# Fitting a minibinder to a fungal amidohydrolase

How does a small protein hold a surface that asks for several kinds of chemistry at once? Our target, an amidohydrolase family protein from Aspergillus niger, presented strands with backbone groups available for hydrogen bonding, helices bearing greasy side chains, and a scattering of charges. A partner had to bury the grease without stranding the polar groups.

The target sequence: MTVDDDPLQIWRPYLQQLPAHHDPSSVNLADLENHLLNGVPRVLTRRNEIHVRLTDVYDDHRATKLHRDLESLQGFFTTESAIPDGLNIRILSIYSSASILPLKITPLFMALLLERYAVHPSFIQVLLSFGRNVHISEAGNSLLCVDERENDACES

The starting binder, 72 residues long: SVNPQPGPNPIHILISRPNPELIAFFRRLAREAAAAAAAAGAVVLTEEELEEEVEELIELAIRELRRIRRRQ

The predicted pose of the binder on its target:
């Protein structure tokens, strides 16, 4: 396979870092790769149709940024450190136009997000519940994924 | 083919500073939301209702952060 034909190319940075952040017994790599190839792209947009809300909570204030296009998201990924100084909580909220339509983020930026925050592969099950006929999340309205990067035993 | 089904919208990723109480709170909140959704079945929300849920989540996070600080 040439580099141009690697179907997992955008996911490789995320996949390569998983052993450093998570217990190997908690990750079925073959299943994860299959889901990234065959499931996740179908629940994400391929257009410049972005709706990602970033909410940062600090001790004395909060800040909100709304990303509505690829340029804005690109700017976020090129200019921001993973965790700003003083940040207590960051909430990334990703929307769709309707419950049955793709999420308004592209596969490339989803891959960047997963890698940047070392998101546990169990989140992929949450993504796959979106856009399939049986995937009302357990929350039914919102799902939470806690990134323990700074408190991760593998990273501390 | 299958019937359209509502999915989670929005989807949230929470990134937290290492604070065991705050992390435990969000894990409990996620478990409670999952249990409630399982009991209630499929829910379809308008765009306005989705924004209200995002604001509610943010308010809960801020409130818990303040509670933790008062105990410190």
């Amino acid at each position: 396979m040439t580099v141009d034909d690697d179907p997992l190319q955008i996911w490789r940075p995320y996949l390569q870092q998983l052993p450093a952040h998570h217990d190997p017994s908690s990750v079925n790599l073959a299943d994860l790769e299959n889901h990234l190839l065959n499931g996740v792209p179908r629940v994400l947009t391929r257009r410049n149709e972005i709706h990602v809300r970033l909410t940062d909570v600090y001790d004395d204030h909060r800040a909100t940024k709304l990303h509505r296009d690829l340029e804005s998201l690109q700017g976020f990924f090129t200019t921001e450190s993973a965790i700003p100084d003083g940040l207590n909580i960051r909430i990334l909220s990703i929307y769709s136009s309707a419950s049955i339509l793709p999420l308004k983020i592209t596969p490339l930026f989803m891959a960047l997000l997963l890698e940047r925050y070392a998101v546990h592969p169990s989140f992929i099950q949450v993504l796959l519940s979106f856009g399939r006929n049986v995937h009302i999340s357990e929350a039914g309205n919102s799902l939470l994924c806690v990134d323990e990067r700074e408190n991760d035993a593998c990273e501390s | 083919s299958v019937n359209p089904q509502p999915g989670p919208n929005p989807i949230h990723i929470l990134i937290s500073r290492p604070n065991p109480e705050l992390i435990a709170f969000f894990r409990r909140l996620a478990r409670e939301a999952a249990a409630a959704a399982a009991a209630a079945g499929a829910v379809v929300l308008t765009e306005e209702e989705l924004e209200e849920e995002v604001e509610e989540l943010i308010e809960l996070a801020i409130r818990e952060l303040r509670r933790i600080r008062r105990r410190q």

Every structure and binding outcome here was computed, and none was checked by experiment. Each variant was made from the best design so far, which we call the baseline, and compared with it.

## 1. Gly41 to Tyr and Leu50 to Glu

With Gly41 to Tyr and Leu50 to Glu on the binder, predicted binding went down. Glu50, in the second helix, reached the target's His51, Arg53 and Tyr95, while the loop residue Tyr41 found no steady partner. But the pose shifted, and the binder's Glu51 lost its hydrogen bond to Tyr95. Even a new salt bridge to Arg53 did not rescue the pair.

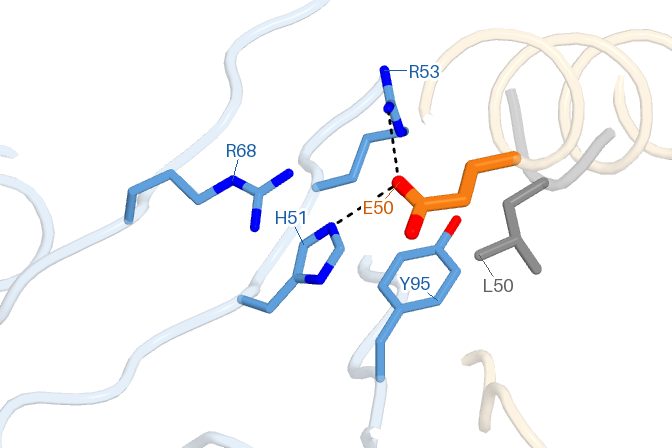
Leu50 to Glu near target His51, Arg53 and Tyr95, with the old side chain gray, the new one orange and target residues blue. These views use one predicted model apiece and draw its polar contacts as dashes; the description keeps to bonds found in a majority of the models.

## 2. Pro4 to Phe and Leu50 to Phe

Given Pro4 to Phe and Leu50 to Phe, predicted binding rose. Leu50 had only grazed the target's Asn141; in a shifted pose, Phe50 lay against His51, Arg53, Ser93, Ile94 and Tyr95. A broad ring plausibly suited that stretch of sheet. Position 4, in the first strand, traded packing on target Ile100 for a brush with Arg132. Both swaps were carried forward, their contributions unseparated.

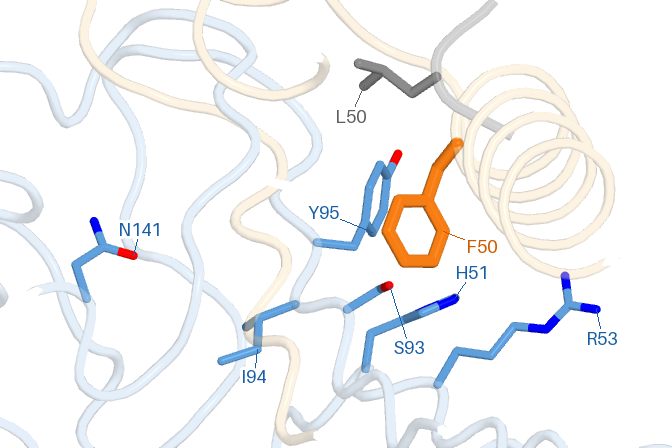
Leu50 to Phe among target His51, Arg53, Ser93, Ile94 and Tyr95.

## 3. Pro6 to Met

The binder bearing Pro6 to Met was predicted to engage the target more tightly than the baseline. Both residues made only glancing contact, so direct packing did not explain it. Removing proline may have freed the first strand: the pose moved, and the binder's Arg17 gained a backbone hydrogen bond with target Asn88. Met6 stayed.

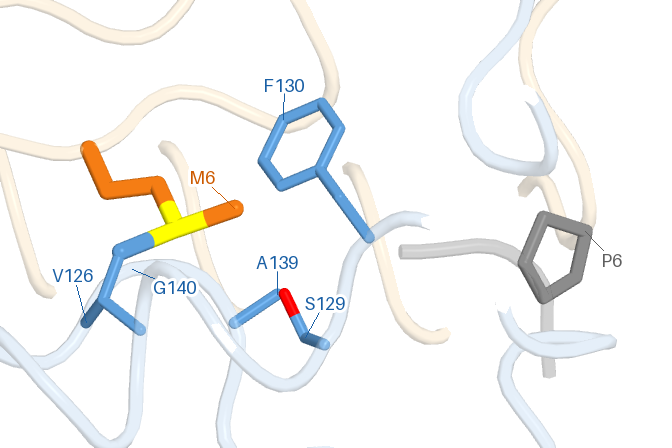
Pro6 to Met, with target Val126, Ser129 and Phe130.

## 4. Phe50 to Leu and Glu59 to Asp

Set against the baseline, the variant with Phe50 to Leu and Glu59 to Asp was far inferior in predicted binding. Asp59 preserved the salt bridge to target Arg62, whereas Leu50 kept only Tyr95 among the ring's partners. That pointed toward the lost ring, although neither swap was tested alone.

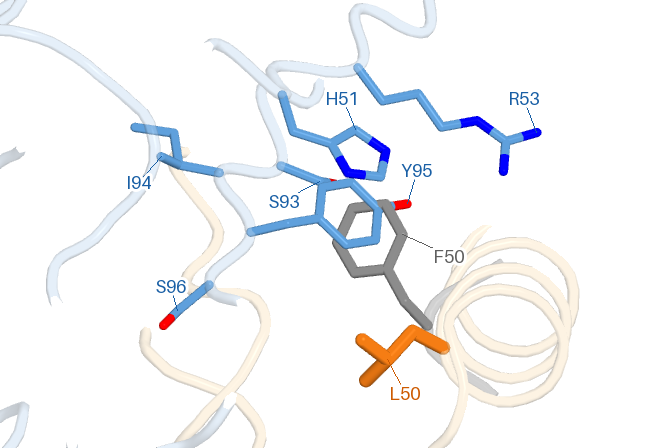
Phe50 to Leu beside target His51, Ser93, Ile94 and Tyr95.

## 5. Phe26 to Val and Phe50 to Lys

Phe26 to Val and Phe50 to Lys sent computed binding down. Lys50 touched target Tyr95 and hydrogen-bonded to the Ser96 backbone, but gave up the ring's wider coverage. In the first helix, position 26 moved from target Ile89 to Val146. The pose shifted, and the binder's loop lost backbone bonds from Val43 and Leu45. Either missing ring could have mattered.

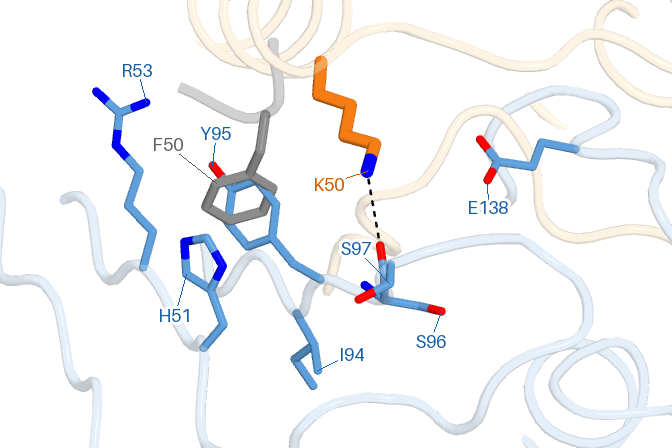
Phe50 to Lys near target Tyr95 and Ser96.

## 6. Asn3 to Ile and Leu65 to His

With Asn3 to Ile and Leu65 to His, predicted binding dropped. Ile3 actually gained packing on target Val119, Phe123 and Cys145, and His65 kept leucine's partners, Asn88 and Ile89. However, the binder's Arg17 lost its backbone bond to Asn88, and its Phe26 left Ile89. Perhaps those losses outweighed the gains.

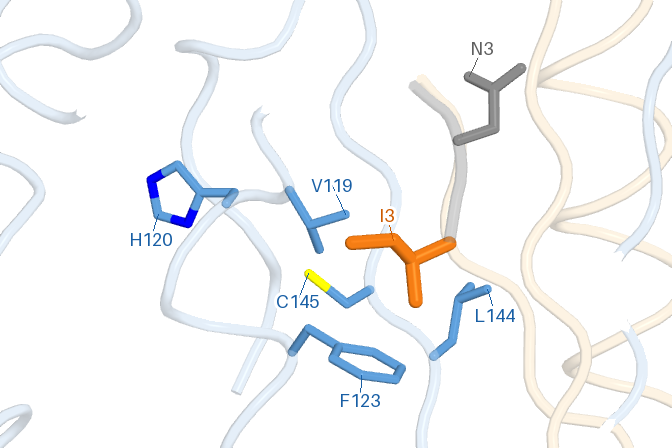
Asn3 to Ile near target Val119, Phe123 and Cys145.

## 7. Asn9 to Arg and Arg27 to Phe

Carrying Asn9 to Arg and Arg27 to Phe, the binder was expected to hold the target less tightly. The loop residue Asn9 had hydrogen-bonded to the target's Ser96 backbone and packed on Phe130; Arg27 had formed a salt bridge with target Glu155. In the shifted pose, neither replacement found a lasting contact, a plausible cost on both sides.

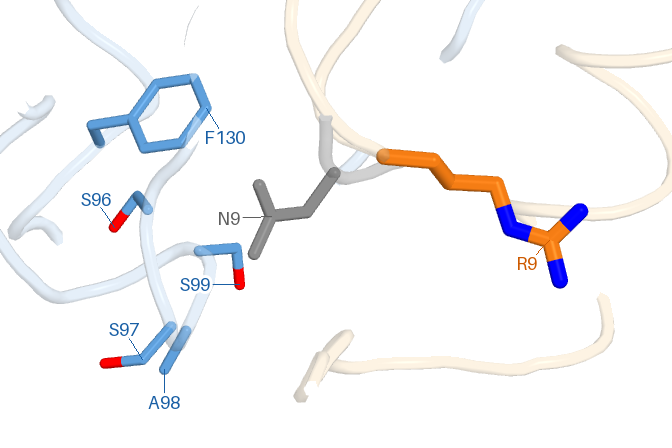
Asn9 to Arg, with target Ser96 and Phe130.

## 8. Pro10 to Asn

The Pro10 to Asn variant came out superior to the baseline in predicted binding. Neither residue, in the second strand, did more than skim the target. But the pose adjusted: the binder's Asn9 gained a backbone-to-backbone bond with target Ser96, and its Met6 packed on Ser129. Losing proline's rigid ring may have let the neighbours settle. Asn10 joined the baseline.

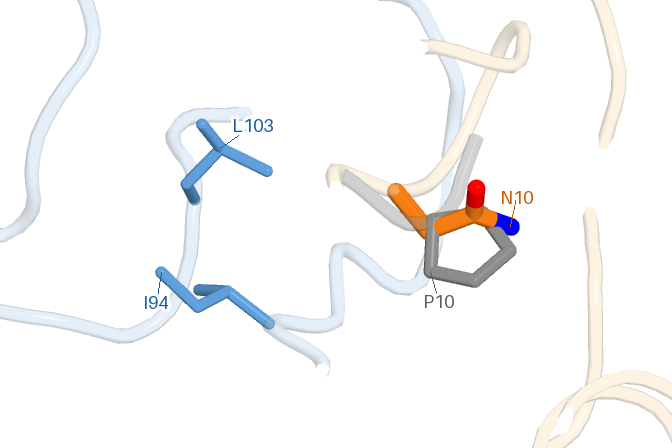
Pro10 to Asn near target Ile94 and Leu103.

## 9. Thr46 to Ser

Thr46 to Ser left predicted binding flat. Both side chains merely brushed target Tyr95 from a loop, so threonine's methyl group apparently contributed little. The baseline stood.

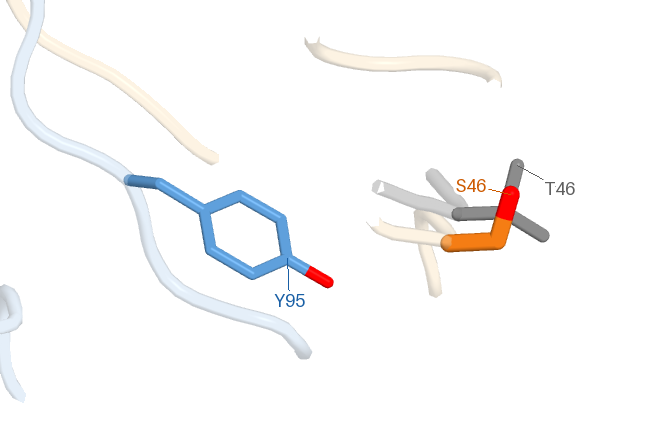
Thr46 to Ser beside target Tyr95.

## 10. Leu14 to Val and Arg31 to Glu

Given Leu14 to Val and Arg31 to Glu, modelled binding stayed about level. Valine, comfortable in strands, still packed on target Ile91. Position 31 had no steady target contact with either charge, which probably made the reversal easy to accept. Neither swap was kept.

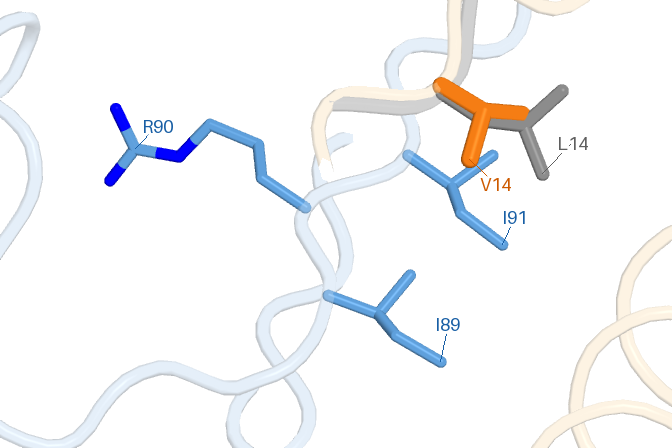
Leu14 to Val, with target Ile89, Arg90 and Ile91.

## 11. Met6 to Phe and Ile13 to Leu

The binder with Met6 to Phe and Ile13 to Leu was predicted to bind far less tightly. Met6 by then rested on the target's helical Val126, Ser129 and Phe130; Phe6 missed Ser129. Leu13 kept the backbone bond to target Leu92 but lost isoleucine's packing on Leu113 and Phe123, and the pose shifted. Both swaps were hydrophobic, so shape seemed to matter, though we could not divide the blame.

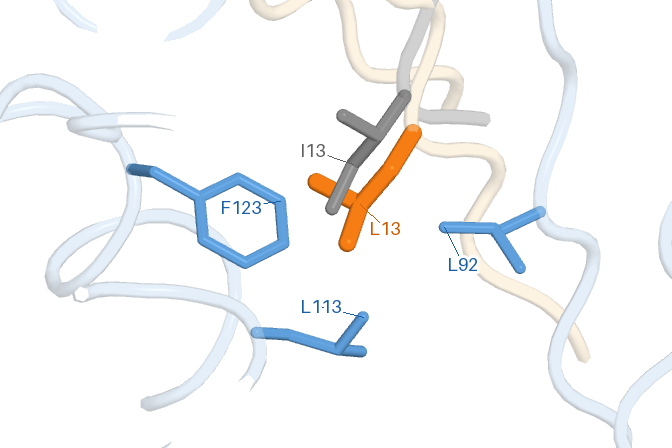
Ile13 to Leu, with target Leu92, Leu113 and Phe123.

## 12. His12 to Gln

Against the baseline, the His12 to Gln variant was inferior in computed binding. Glutamine reproduced histidine's hydrogen bond and packing with target Ser93, while the binder's Met6 slipped off Ser129. The local contacts offered no clear explanation.

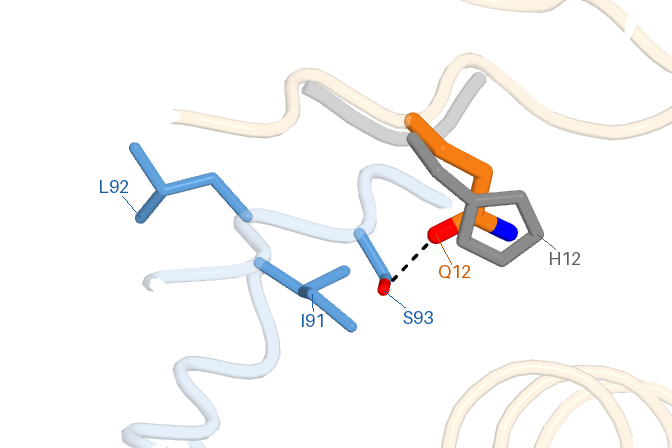
His12 to Gln beside target Ser93.

## 13. Val44 to Thr

With Val44 to Thr, predicted binding was essentially flat. These similarly shaped residues only grazed the target's Ser97 and Ala98, so a hydroxyl apparently had little to gain or spoil. Val44 remained.

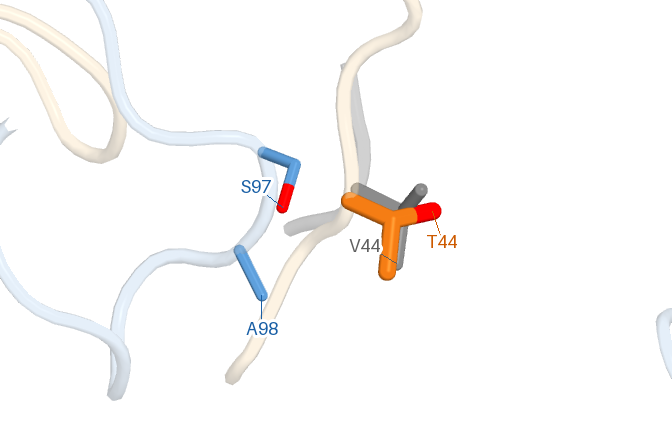
Val44 to Thr near target Ser97 and Ala98.

## 14. Ile58 to Gln

Given Ile58 to Gln, predicted binding held about level. From the second helix, glutamine kept the packing on target Thr55 and Arg62 and added hydrogen bonds to both. Such bonds must compete with water, and the binder's Val43 also lost a backbone bond to target Ser99, so gains and losses may have cancelled. The swap was not retained.

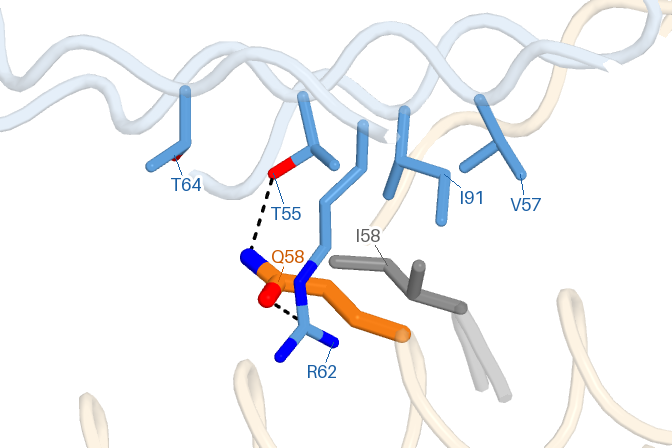
Ile58 to Gln beside target Thr55 and Arg62.

## 15. Ile11 to Arg and Leu14 to His

The binder bearing Ile11 to Arg and Leu14 to His was expected to bind about as tightly as the baseline. Arg11 kept the backbone bond to target Ile94 but abandoned Leu103, Phe123 and Leu127; His14 packed on Ile89 and Ile91. In the shifted pose, the binder's Phe4 found target Leu114 and Tyr117, perhaps compensating. The baseline was unchanged.

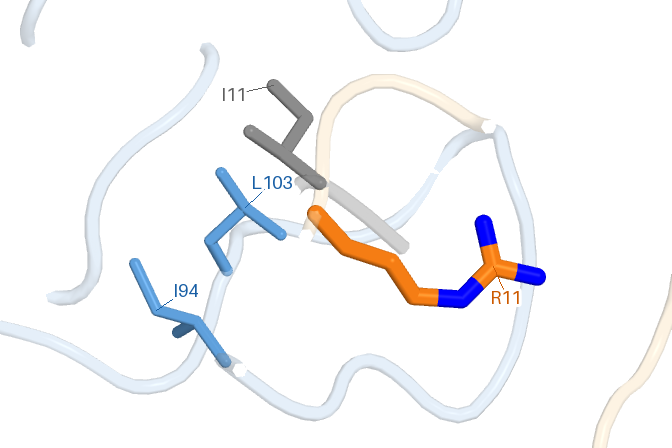
Ile11 to Arg, with target Ile94 and Leu103.

## 16. Ala61 to Ser

The Ala61 to Ser variant was practically indistinguishable from the baseline in predicted binding. Either small residue sat at the fringe of target Ile89. The binder's Arg17 lost its bond to target Asn88 without evident cost, a warning against explaining other outcomes by that bond alone. Ala61 stayed.

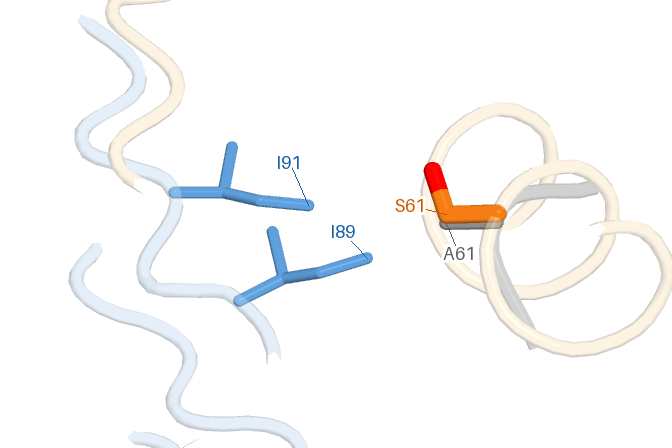
Ala61 to Ser near target Ile89 and Ile91.

## 17. Phe4 to Leu

Phe4 to Leu brought predicted binding sharply down. In the baseline, Phe4 packed on target Phe123; leucine found no stable contact. The binder's Met6 also came away from Val126, Ser129 and Phe130. This single swap suggested that the ring anchored the first strand against the target's helix.

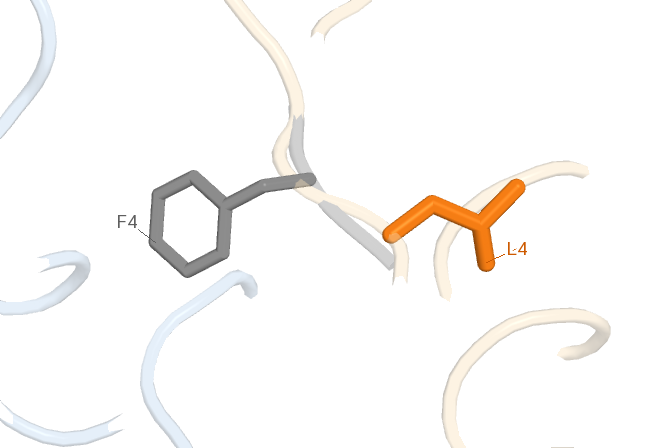
Phe4 to Leu, with no target residue close enough to be drawn.

## 18. Leu22 to Val

With Leu22 to Val, computed binding dropped. Leucine had reached target Ile89 from the first helix, and the shorter valine did not. The binder's Leu65 also lost its packing on target Asn88. Reach probably mattered, as might valine's poorer fit to helices.

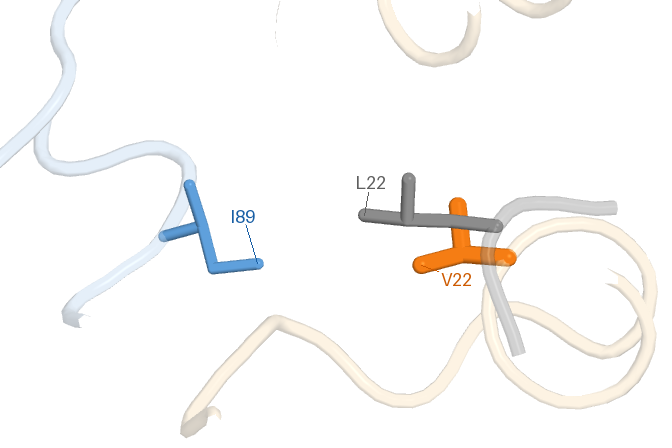
Leu22 to Val, with target Ile89.

## 19. Leu45 to Asp

The binder carrying Leu45 to Asp was predicted to engage the target about as tightly as the baseline. This loop position bonded to target Tyr95 and Ser97 through its backbone, which aspartate could do equally well. Leu45 was retained.

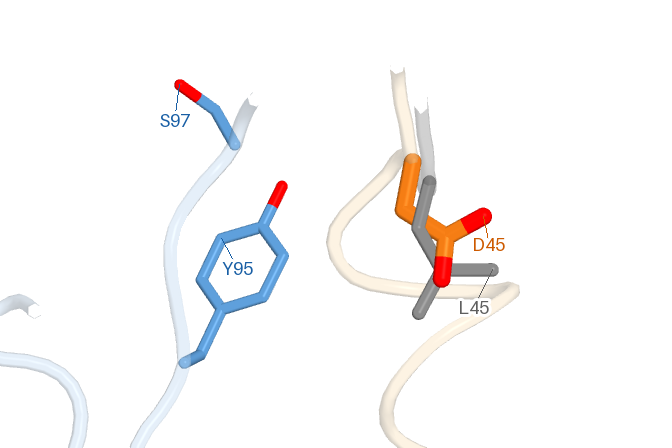
Leu45 to Asp beside target Tyr95 and Ser97.

## What the target asked for

The best design came from variant 8, and combined Pro4 to Phe, Pro6 to Met, Pro10 to Asn and Leu50 to Phe. Its modelled interface was confident, and its predicted binding was far better than at the start.

The final sequence: SVNFQMGPNNIHILISRPNPELIAFFRRLAREAAAAAAAAGAVVLTEEEFEEEVEELIELAIRELRRIRRRQ

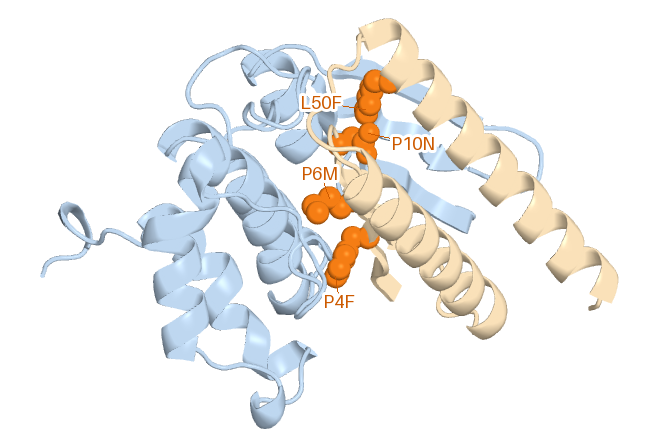
The final complex, with the target pale blue, the binder pale orange and side chains that differ from the start as orange spheres.

The predictions favored a backbone ladder, with binder residues 9, 11, 13, 15 and 17 pairing along the target from Ser96 to Asn88, supported by backbone bonds from loop residues 43 and 45. Around it they favored well-fitted hydrophobic groups: the binder's Phe4 on target Phe123, a flexible Met6 along Val126 to Phe130, and Leu22 long enough to reach Ile89. His12 was preferred to glutamine. Paired swaps also argued, less directly, for a ring at 50 beside target Tyr95, and for keeping Asn9, Ile13 and Phe26. Salt bridges from the binder's Glu47, Glu51, Glu55 and Arg69 met the target's Arg68, Arg53, Arg62 and Asp59, though their worth was never isolated.

Binder positions 44, 45, 46, 58 and 61 tolerated the polar swaps tried, and 11, 14 and 31 tolerated changes made in pairs. The predictions counselled against proline at 6 or 10, against shrinking the side chains at 4, 22 and probably 50, and against assuming that an extra hydrogen bond or salt bridge would improve the fit.